# Substitutions in an antibody Fv against a Chloroflexota DUF951 protein

A tryptophan set among leucines marks this site on a DUF951 domain-containing protein from Chloroflexota. Nearby lie cysteine-bearing loops and a strand rich in basic residues. All structures and outcomes below are computed predictions, not laboratory measurements.

Target sequence: MTQLDIQVDDVVHLRKQHPCGGWQWRVFRIGADIGIVCLTCHRRLMLPRHKFRKAIKTIEHRRSAQPENGDSLLLSESSTSGNP

Starting Fv: VH: QVQLVQSGAEVKKPGASVKVSCKASGYTFTSYYIHWVRQAPGQGLEWMGYINPGNGNTKYAQNFQDRVTMTRDTSISTAYMELSRLRSDDTAVYYCARLNIPDNEEDKRDYWGQGTTVTVSS VL: DIVMSQSPSSLSASVGDRVTITCKSSQSIYSDLDEENALAWYQQKPGKSPKLLIYWASTRASGVPDRFSGSGSGTDFTLTISSLQPEDFATYYCQQMLSGITFGQGTKLEIK

Computed backbone of the complex, before any changes:
């Protein structure tokens, strides 16, 4: 099982639908807590890492459309996509 | 300024269908869900469902699941609700609404269309 | 579906009165992710579209006067109008948004 390898701008699909009706959130901050913003209602939450890990279903990495810029950490990452 | 403008009043016979439009302006149409809510005369508010205009995905209230279709046309920023196999108790005012309250907007409020009266009578 | 029950169905009060309206959900509407209750209050005047007053149980929408406040948690919620004004004559609805959307049946507020 791959441990979560997340970066800022990754899009996550949560296991539970948000009350606004949305499912997808963008990671806007990575630190002791993970900052996510709902792509449907734009609510911002800061979650402890353990709570974040339990909440996510899938991760869609926002790989650069221009991977030659040399700053992508996702080139070696394997991911399971369940994205719509 | 955010605005939702609905199509005009409709009179239908039982068994027919009605399609109500909701044109959005003043914001990015694809970024916020459009909800549909109806209100029969003298009655309360009844949620019918929503559409995500960005991808067309829908959720319908159980009571409408087999009769309602919600669609959109992103090129004209317009959402549609179609209700089929109409009966007299579908007589109501039908509203579209943007009910999400985003943290990134200064005005923390909802936006509703003006309502569309649908009368179903023989 | 989560059922929302309002009480009372109607009430009469005088300008300046403190008014409370209650709303009870058939199950908890607390969002673990948001750490908030997914409850809104709406005002609707005759012939007009509804207008949001309170969301997340206690947060006032923009432009809503301070005399409106919401409280409660879990299954029991209250809308309070601390000093009733003539323009507050309306029907009030609670609404859950934890799982789909369900409205209460409404409370008609009449001013004596």
């Amino acid at each position: 099982m791959t441990q979560l390898d997340i970066q800022v701008d990754d899009v996550v699909h949560l296991r539970k639908q948000h009350p606004c009706g949305g499912w997808q959130w963008r990671v806007f901050r990575i630190g002791a807590d993970i900052g996510i913003v709902c792509l449907t209602c734009h609510r911002r939450l800061m979650l402890p890492r353990h709570k974040f890990r339990k909440a996510i279903k899938t991760i869609e990495h926002r790989r650069s459309a221009q991977p030659e810029n040399g700053d992508s950490l996702l080139l070696s990452e394997s991911s399971t996509s369940g994205n719509p | 300024q955010v605005q939702l403008v609905q199509s005009g009043a409709e009179v239908k016979k039982p068994g027919a269908s009605v399609k109500v439009s909701c044109k959005a302006s003043g914001y990015t149409f694809t970024s916020y869900y459009i909800h549909w809510v109806r209100q029969a005369p003298g009655q309360g508010l009844e949620w019918m469902g929503y559409i995500n205009p960005g991808n067309g995905n829908t959720k319908y209230a159980q009571n409408f699941q087999d009769r309602v279709t919600m669609t959109r046309d992103t090129s004209i920023s317009t959402a549609y609700m179609e209700l089929s196999r109409l009966r007299s108790d579908d007589t109501a005012v039908y509203y579209c609404a943007r009910l999400n309250i985003p943290d990134n907007e200064e005005d923390k409020r909802d936006y509703w269309g003006q309502g569309t009266t649908v009368t179903v009578s023989s | 579906d989560i059922v929302m029950s309002q009480s009372p169905s109607s009430l009469s009060a005088s300008v300046g009165d403190r008014v409370t309206i209650t709303c009870k959900s058939s199950q908890s509407i607390y969002s673990d992710l948001d750490e908030e209750n997914a409850l809104a209050w709406y005002q609707q005047k005759p012939g007009k579209s509804p207008k949001l007053l309170i969301y997340w149980a206690s947060t006032r929408a923009s432009g809503v006067p301070d005399r409106f406040s919401g409280s409660g948690s879990g299954t029991d919620f209250t809308l309070t109008i601390s000093s009733l004004q003539p323009e507050d004559f309306a029907t009030y609805y609670c609404q859950q948004m934890l799982s789909g959307i369900t409205f209460g049946q409404g409370t008609k507020l009449e001013i004596k």

Binder residues are marked HC (heavy chain) or LC (light chain), and numbering is sequential along each chain. Initially, CDR-L1 covers the patch around target W25, while CDR-H3 runs along target C41 to R44. Each candidate is compared with the parent sequence, the best design up to that point.

## HC Y33L

With HC Y33L, the binder is predicted to bind more tightly. The CDR-H1 tyrosine rests against target G21 and T40 and hydrogen-bonds to the G21 backbone, whereas leucine keeps only the T40 contact. The contacts do not explain the gain, though a smaller side chain may fit more easily here. The change is carried forward.

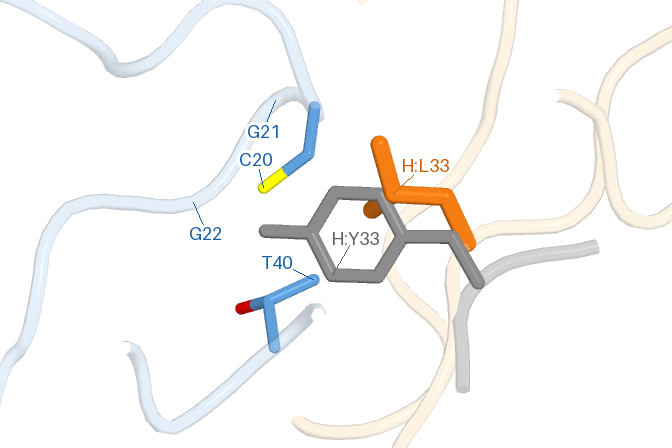
HC Y33L, with the old side chain in gray, the new one in orange and target C20, G21, G22 and T40 in blue. In every panel, a dashed line is a polar contact in that particular model; only those that persist from model to model count as bonds in the text.

## HC N104D/LC A38V

HC N104D/LC A38V rates as about neutral for predicted binding. In CDR-H3, HC N104 only grazes target H42, and aspartate finds no lasting partner. In CDR-L1, valine meets target P19 as alanine does, while LC W56 loses its contact with that proline. The parent sequence stands.

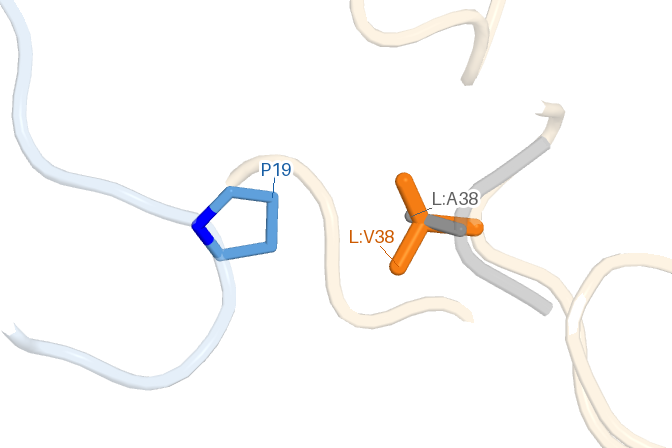
LC A38V beside target P19.

## LC D34V

The binder with LC D34V is expected to bind far less avidly than the parent sequence. This CDR-L1 aspartate hydrogen-bonds to target H18 and lies against target R43, forming a salt bridge. Valine can supply neither polar interaction, which probably explains why the candidate has no reliable modelled pose.

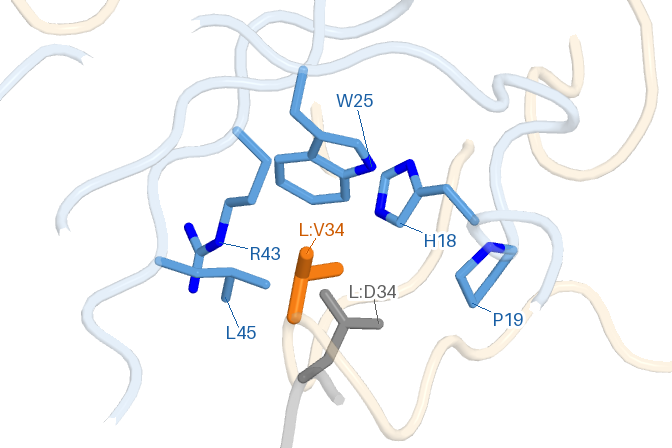
LC D34V among target H18, P19, W25, R43 and L45.

## HC Y50K/N104D

Per the model, HC Y50K/N104D probably lowers affinity sharply. In the parent, HC Y50 of CDR-H2 hydrogen-bonds to target Q17 and covers G21, while HC N104 brushes target H42. The candidate cannot be placed with confidence. Lysine is the likelier cause, since HC N104D is tolerated alongside LC A38V, but neither change is tested alone.

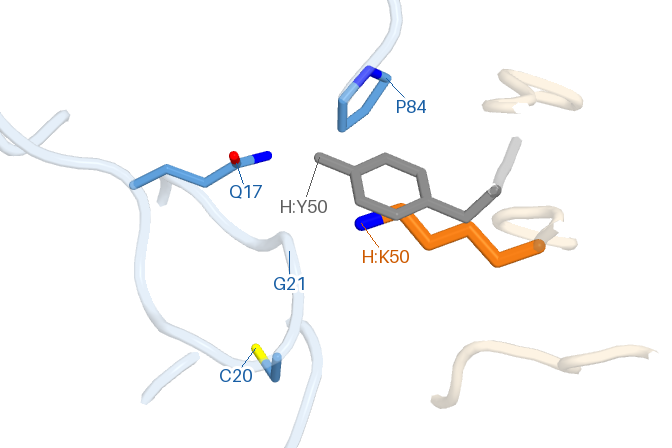
HC Y50K near target Q17, C20 and G21.

## HC S31H/Y50F

The HC S31H/Y50F variant loses much of its predicted affinity, and its position on the target is uncertain. Phenylalanine lacks the hydroxyl that presumably bonds to target Q17. Histidine adds bulk in CDR-H1, where serine only skims target L39 and T40. Either change could be responsible.

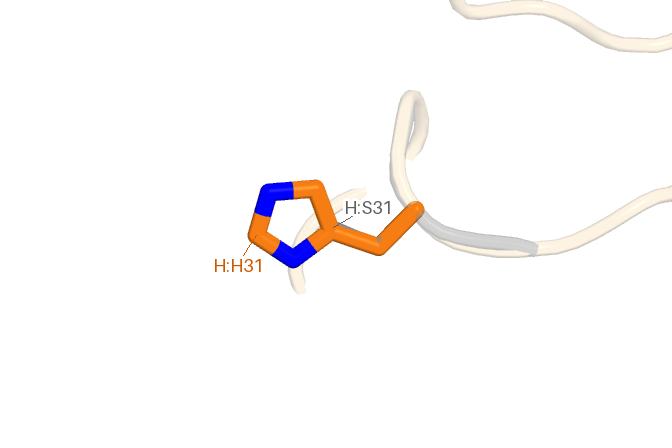
HC S31H laid onto the parent's pose, with no target residue close enough to draw.

## HC D103R

With HC D103R, the binder is predicted to bind less tightly. The CDR-H3 aspartate lies against target R43, whereas the arginine candidate has no dependable pose. A long, positive side chain is plausibly repelled by this basic strand.

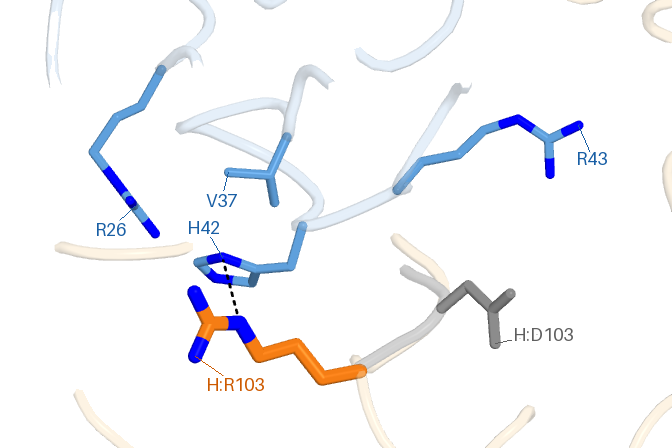
HC D103R with target R26, V37, H42 and R43.

## LC D34Q

LC D34Q rates as a major loss for predicted binding. No trustworthy pose replaces the aspartate's contacts with target H18 and R43. Glutamine can still form hydrogen bonds but not a salt bridge, suggesting that polarity alone is insufficient.

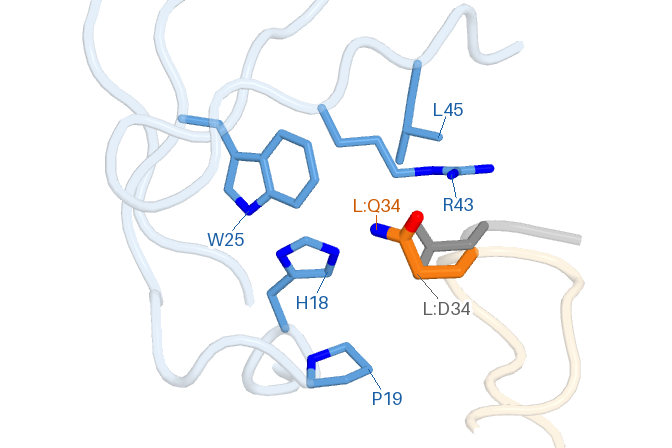
LC D34Q among target H18, P19, W25, R43 and L45.

## LC L33R

The binder with LC L33R is expected to bind far less avidly than the parent sequence. This CDR-L1 leucine nestles among target L14, W25, L45 and L47. Arginine would bring a charge into that hydrophobic patch, a likely reason why no clear binding mode emerges.

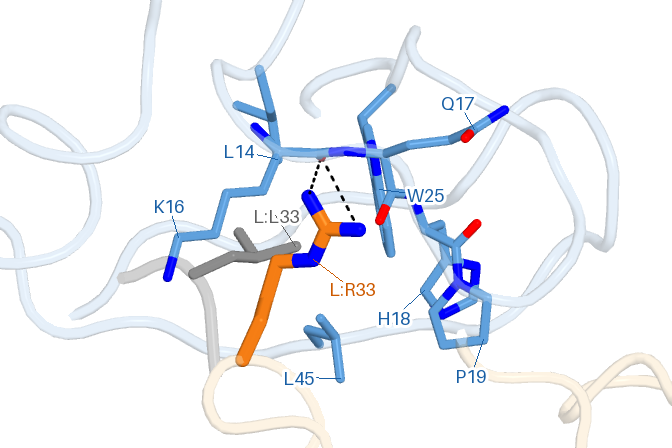
LC L33R near target L14, K16, H18, W25 and L45.

## LC L33H

Per the model, LC L33H probably lowers affinity greatly, and the pose is again uncertain. Histidine is closer to leucine in size, but its flat, polar ring seems a poor match for target W25 and the surrounding leucines.

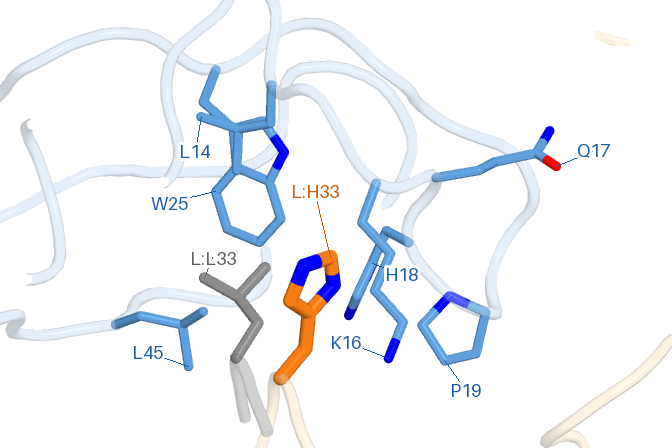
LC L33H near target L14, K16, H18, W25 and L45.

## LC D34E

The LC D34E variant suffers a large loss of predicted affinity and lacks a well-defined pose. Glutamate retains the charge but adds a methylene group. Engaging target H18 and R43 together therefore appears to depend on the carboxylate's reach as well as its charge.

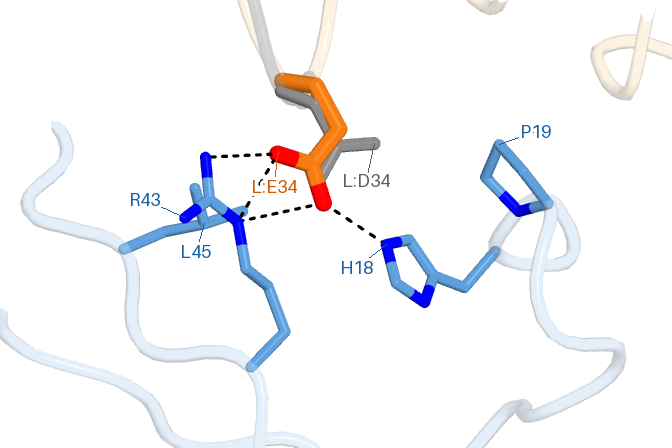
LC D34E with target H18, P19, R43 and L45.

## LC D34L

With LC D34L, the binder is predicted to bind far less tightly. Leucine roughly matches aspartate's shape but cannot make its bonds to target H18 and R43, and no convincing complex results. As with valine, nonpolar bulk seems unable to replace them.

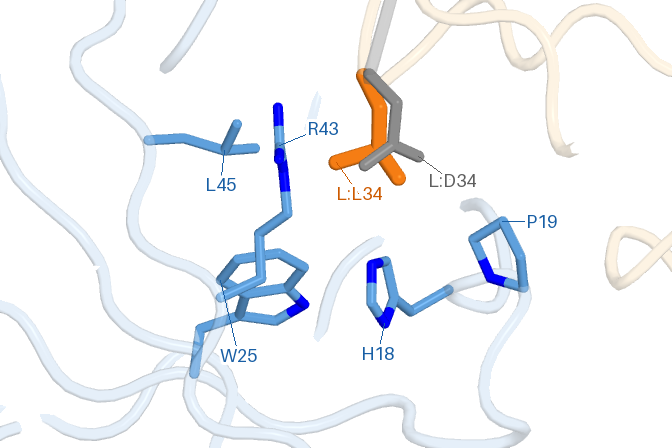
LC D34L among target H18, P19, W25, R43 and L45.

## HC Y50R/LC A38Q

HC Y50R/LC A38Q rates as a severe setback for predicted binding. Arginine replaces the aromatic residue facing target Q17 and G21, while glutamine puts a longer, polar group where alanine touches target P19. Without a reliable pose or separate variants, their effects cannot be disentangled. The parent sequence still carries only HC Y33L.

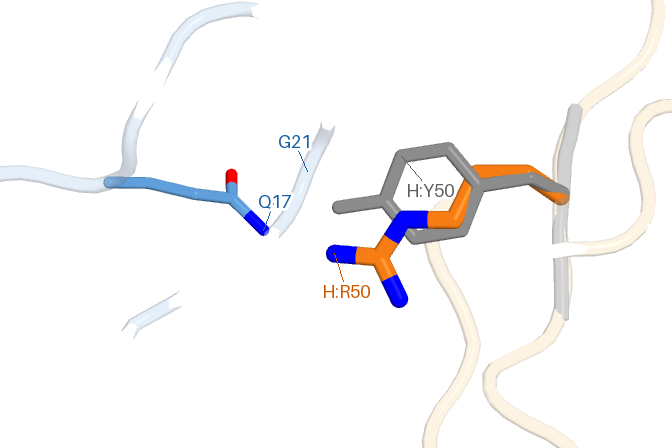
HC Y50R laid onto the parent's pose, beside target Q17 and G21.

## HC P102F

The binder with HC P102F is expected to bind far more avidly than the parent sequence. Proline at this CDR-H3 position touches only target H42. Phenylalanine instead lies against target H18, P19, C20, C41 and R43, its broad ring apparently filling space between the cysteine-bearing loops.

Its neighbors also adjust. HC N100 and HC N104 gain hydrogen bonds to the backbones of target C41 and R44, respectively, and HC D103 meets target H42. LC W56 and LC M97 lose contact with target P19. The change is carried forward.

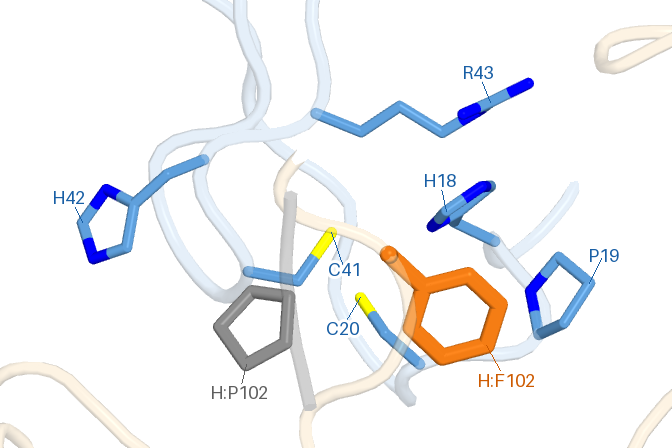
HC P102F among target H18, P19, C20, C41, H42 and R43.

## HC D103N/LC A38V

Per the model, HC D103N/LC A38V probably boosts affinity. Asparagine rests on target H42 just as aspartate does. LC A38 has no persistent contact in this parent, and the larger valine reaches target P19. That restored packing may help, but the changes are not separated, and the earlier pair containing LC A38V is neutral. Both changes join the parent sequence.

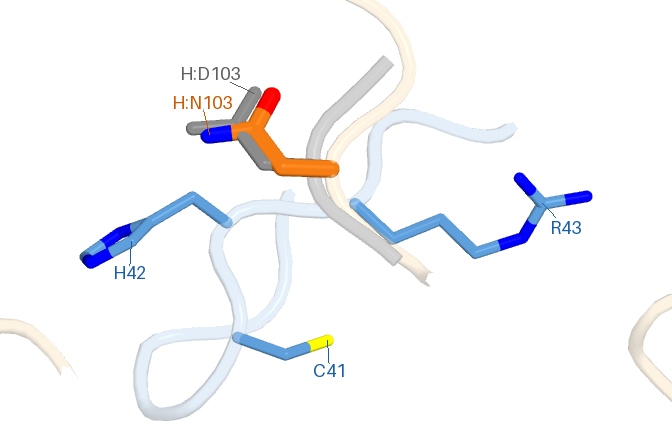
HC D103N beside target C41, H42 and R43.

## LC L33H in the updated parent sequence

The LC L33H variant again loses much of its predicted affinity. Here histidine lies against target K16 and H18, giving up leucine's contacts with target L14, W25, L45 and L47 and its backbone hydrogen bond to K51. LC D32 also loses its backbone bond to target K51, and LC V38 leaves target P19. The leucine thus appears to anchor the surrounding loop.

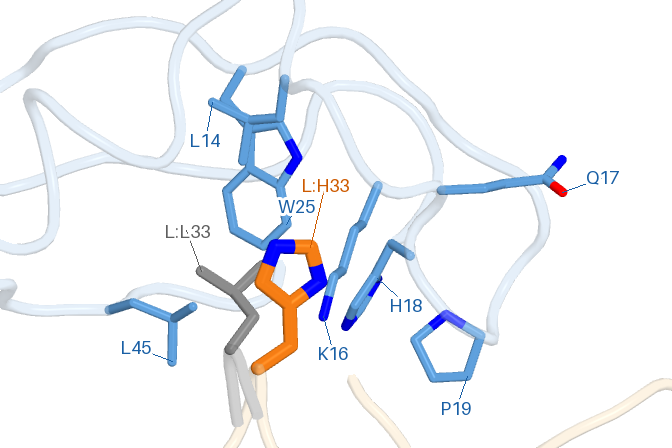
LC L33H with target L14, K16, H18, P19, W25 and L45.

## HC F102V/LC L98F

With HC F102V/LC L98F, the binder is predicted to bind less tightly. Valine still touches target H18, C20 and C41, but loses P19 and R43, including a backbone hydrogen bond to the latter. The bonds from HC N100 and HC N104 to the target backbone also disappear. In CDR-L3, either residue at LC 98 merely brushes target P19, so the missing HC ring is the more plausible, though unproven, cause.

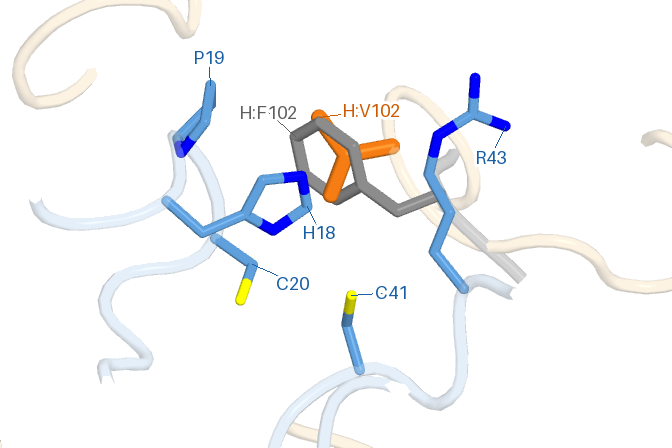
HC F102V among target H18, P19, C20, C41 and R43.

## HC N100I/F102Y

HC N100I/F102Y rates as a large loss for predicted binding. Isoleucine lacks asparagine's amide and no longer engages target C41. Tyrosine keeps most of the ring contacts but loses target C41 and the backbone bond to R43. HC S31 and HC Y32 lose their interactions with target H42, as does HC N104 with the target R44 backbone.

New hydrogen bonds from HC Y50 and HC K59 to target Q17, and contact between HC I101 and target C41, do not compensate. Either change may shift the heavy chain.

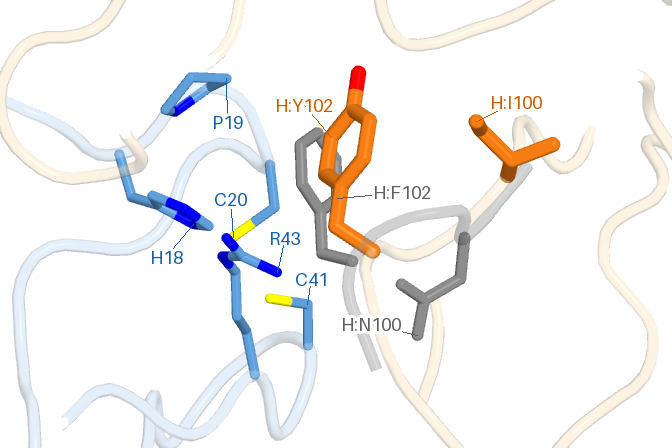
HC N100I/F102Y with target H18, P19, C20, C41 and R43.

## HC E105D/LC S31Y

The binder with HC E105D/LC S31Y is expected to bind far less avidly than the parent sequence. In CDR-H3, the shorter aspartate keeps the salt bridge to target R44 but no longer lies along it. In CDR-L1, where serine hardly reaches target P19, tyrosine contacts target H18 and P19 and hydrogen-bonds to the Q17 backbone. LC D34 also gains contact with target L45. These contacts do not account for so large a loss, and neither change is retained.

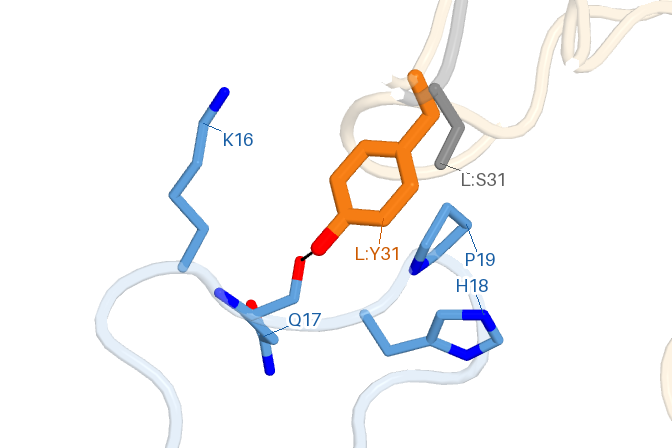
LC S31Y beside target K16, Q17, H18 and P19.

## HC Y33L/P102F/D103N with LC A38V

The best design of the series combines these changes. Its interface is modelled with confidence, and its predicted binding is far better than that of the starting Fv.

Final Fv: VH: QVQLVQSGAEVKKPGASVKVSCKASGYTFTSYLIHWVRQAPGQGLEWMGYINPGNGNTKYAQNFQDRVTMTRDTSISTAYMELSRLRSDDTAVYYCARLNIFNNEEDKRDYWGQGTTVTVSS VL: DIVMSQSPSSLSASVGDRVTITCKSSQSIYSDLDEENVLAWYQQKPGKSPKLLIYWASTRASGVPDRFSGSGSGTDFTLTISSLQPEDFATYYCQQMLSGITFGQGTKLEIK

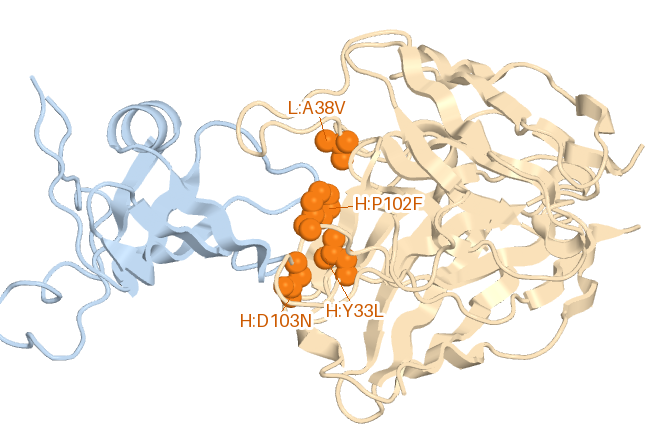
The whole final complex, with the target in pale blue, the binder in pale orange and side chains that differ from the start as orange spheres.

## What the predictions favor at this site

In CDR-L1, the predictions favor leucine at LC 33 against target L14, W25, L45 and L47, and aspartate at LC 34 engaging target H18 and R43. Acidic LC D32 and LC E35 pair with target K16 and K51, respectively, and a small nonpolar residue at LC 38 meets target P19.

In CDR-H3, they favor phenylalanine at HC 102 between the cysteine-bearing loops. The best design surrounds it with asparagines at HC 100 and HC 104 that bond to the target backbone, another at HC 103 against target H42, and glutamate at HC 105 paired with target R44. At HC 33, leucine is preferred to tyrosine.

They disfavor arginine or histidine at LC 33, neutral or longer side chains at LC 34, and arginine at HC 103. Replacing HC Y50, HC N100, HC F102 or HC E105, or enlarging LC S31, also looks risky, although that evidence comes only from paired changes.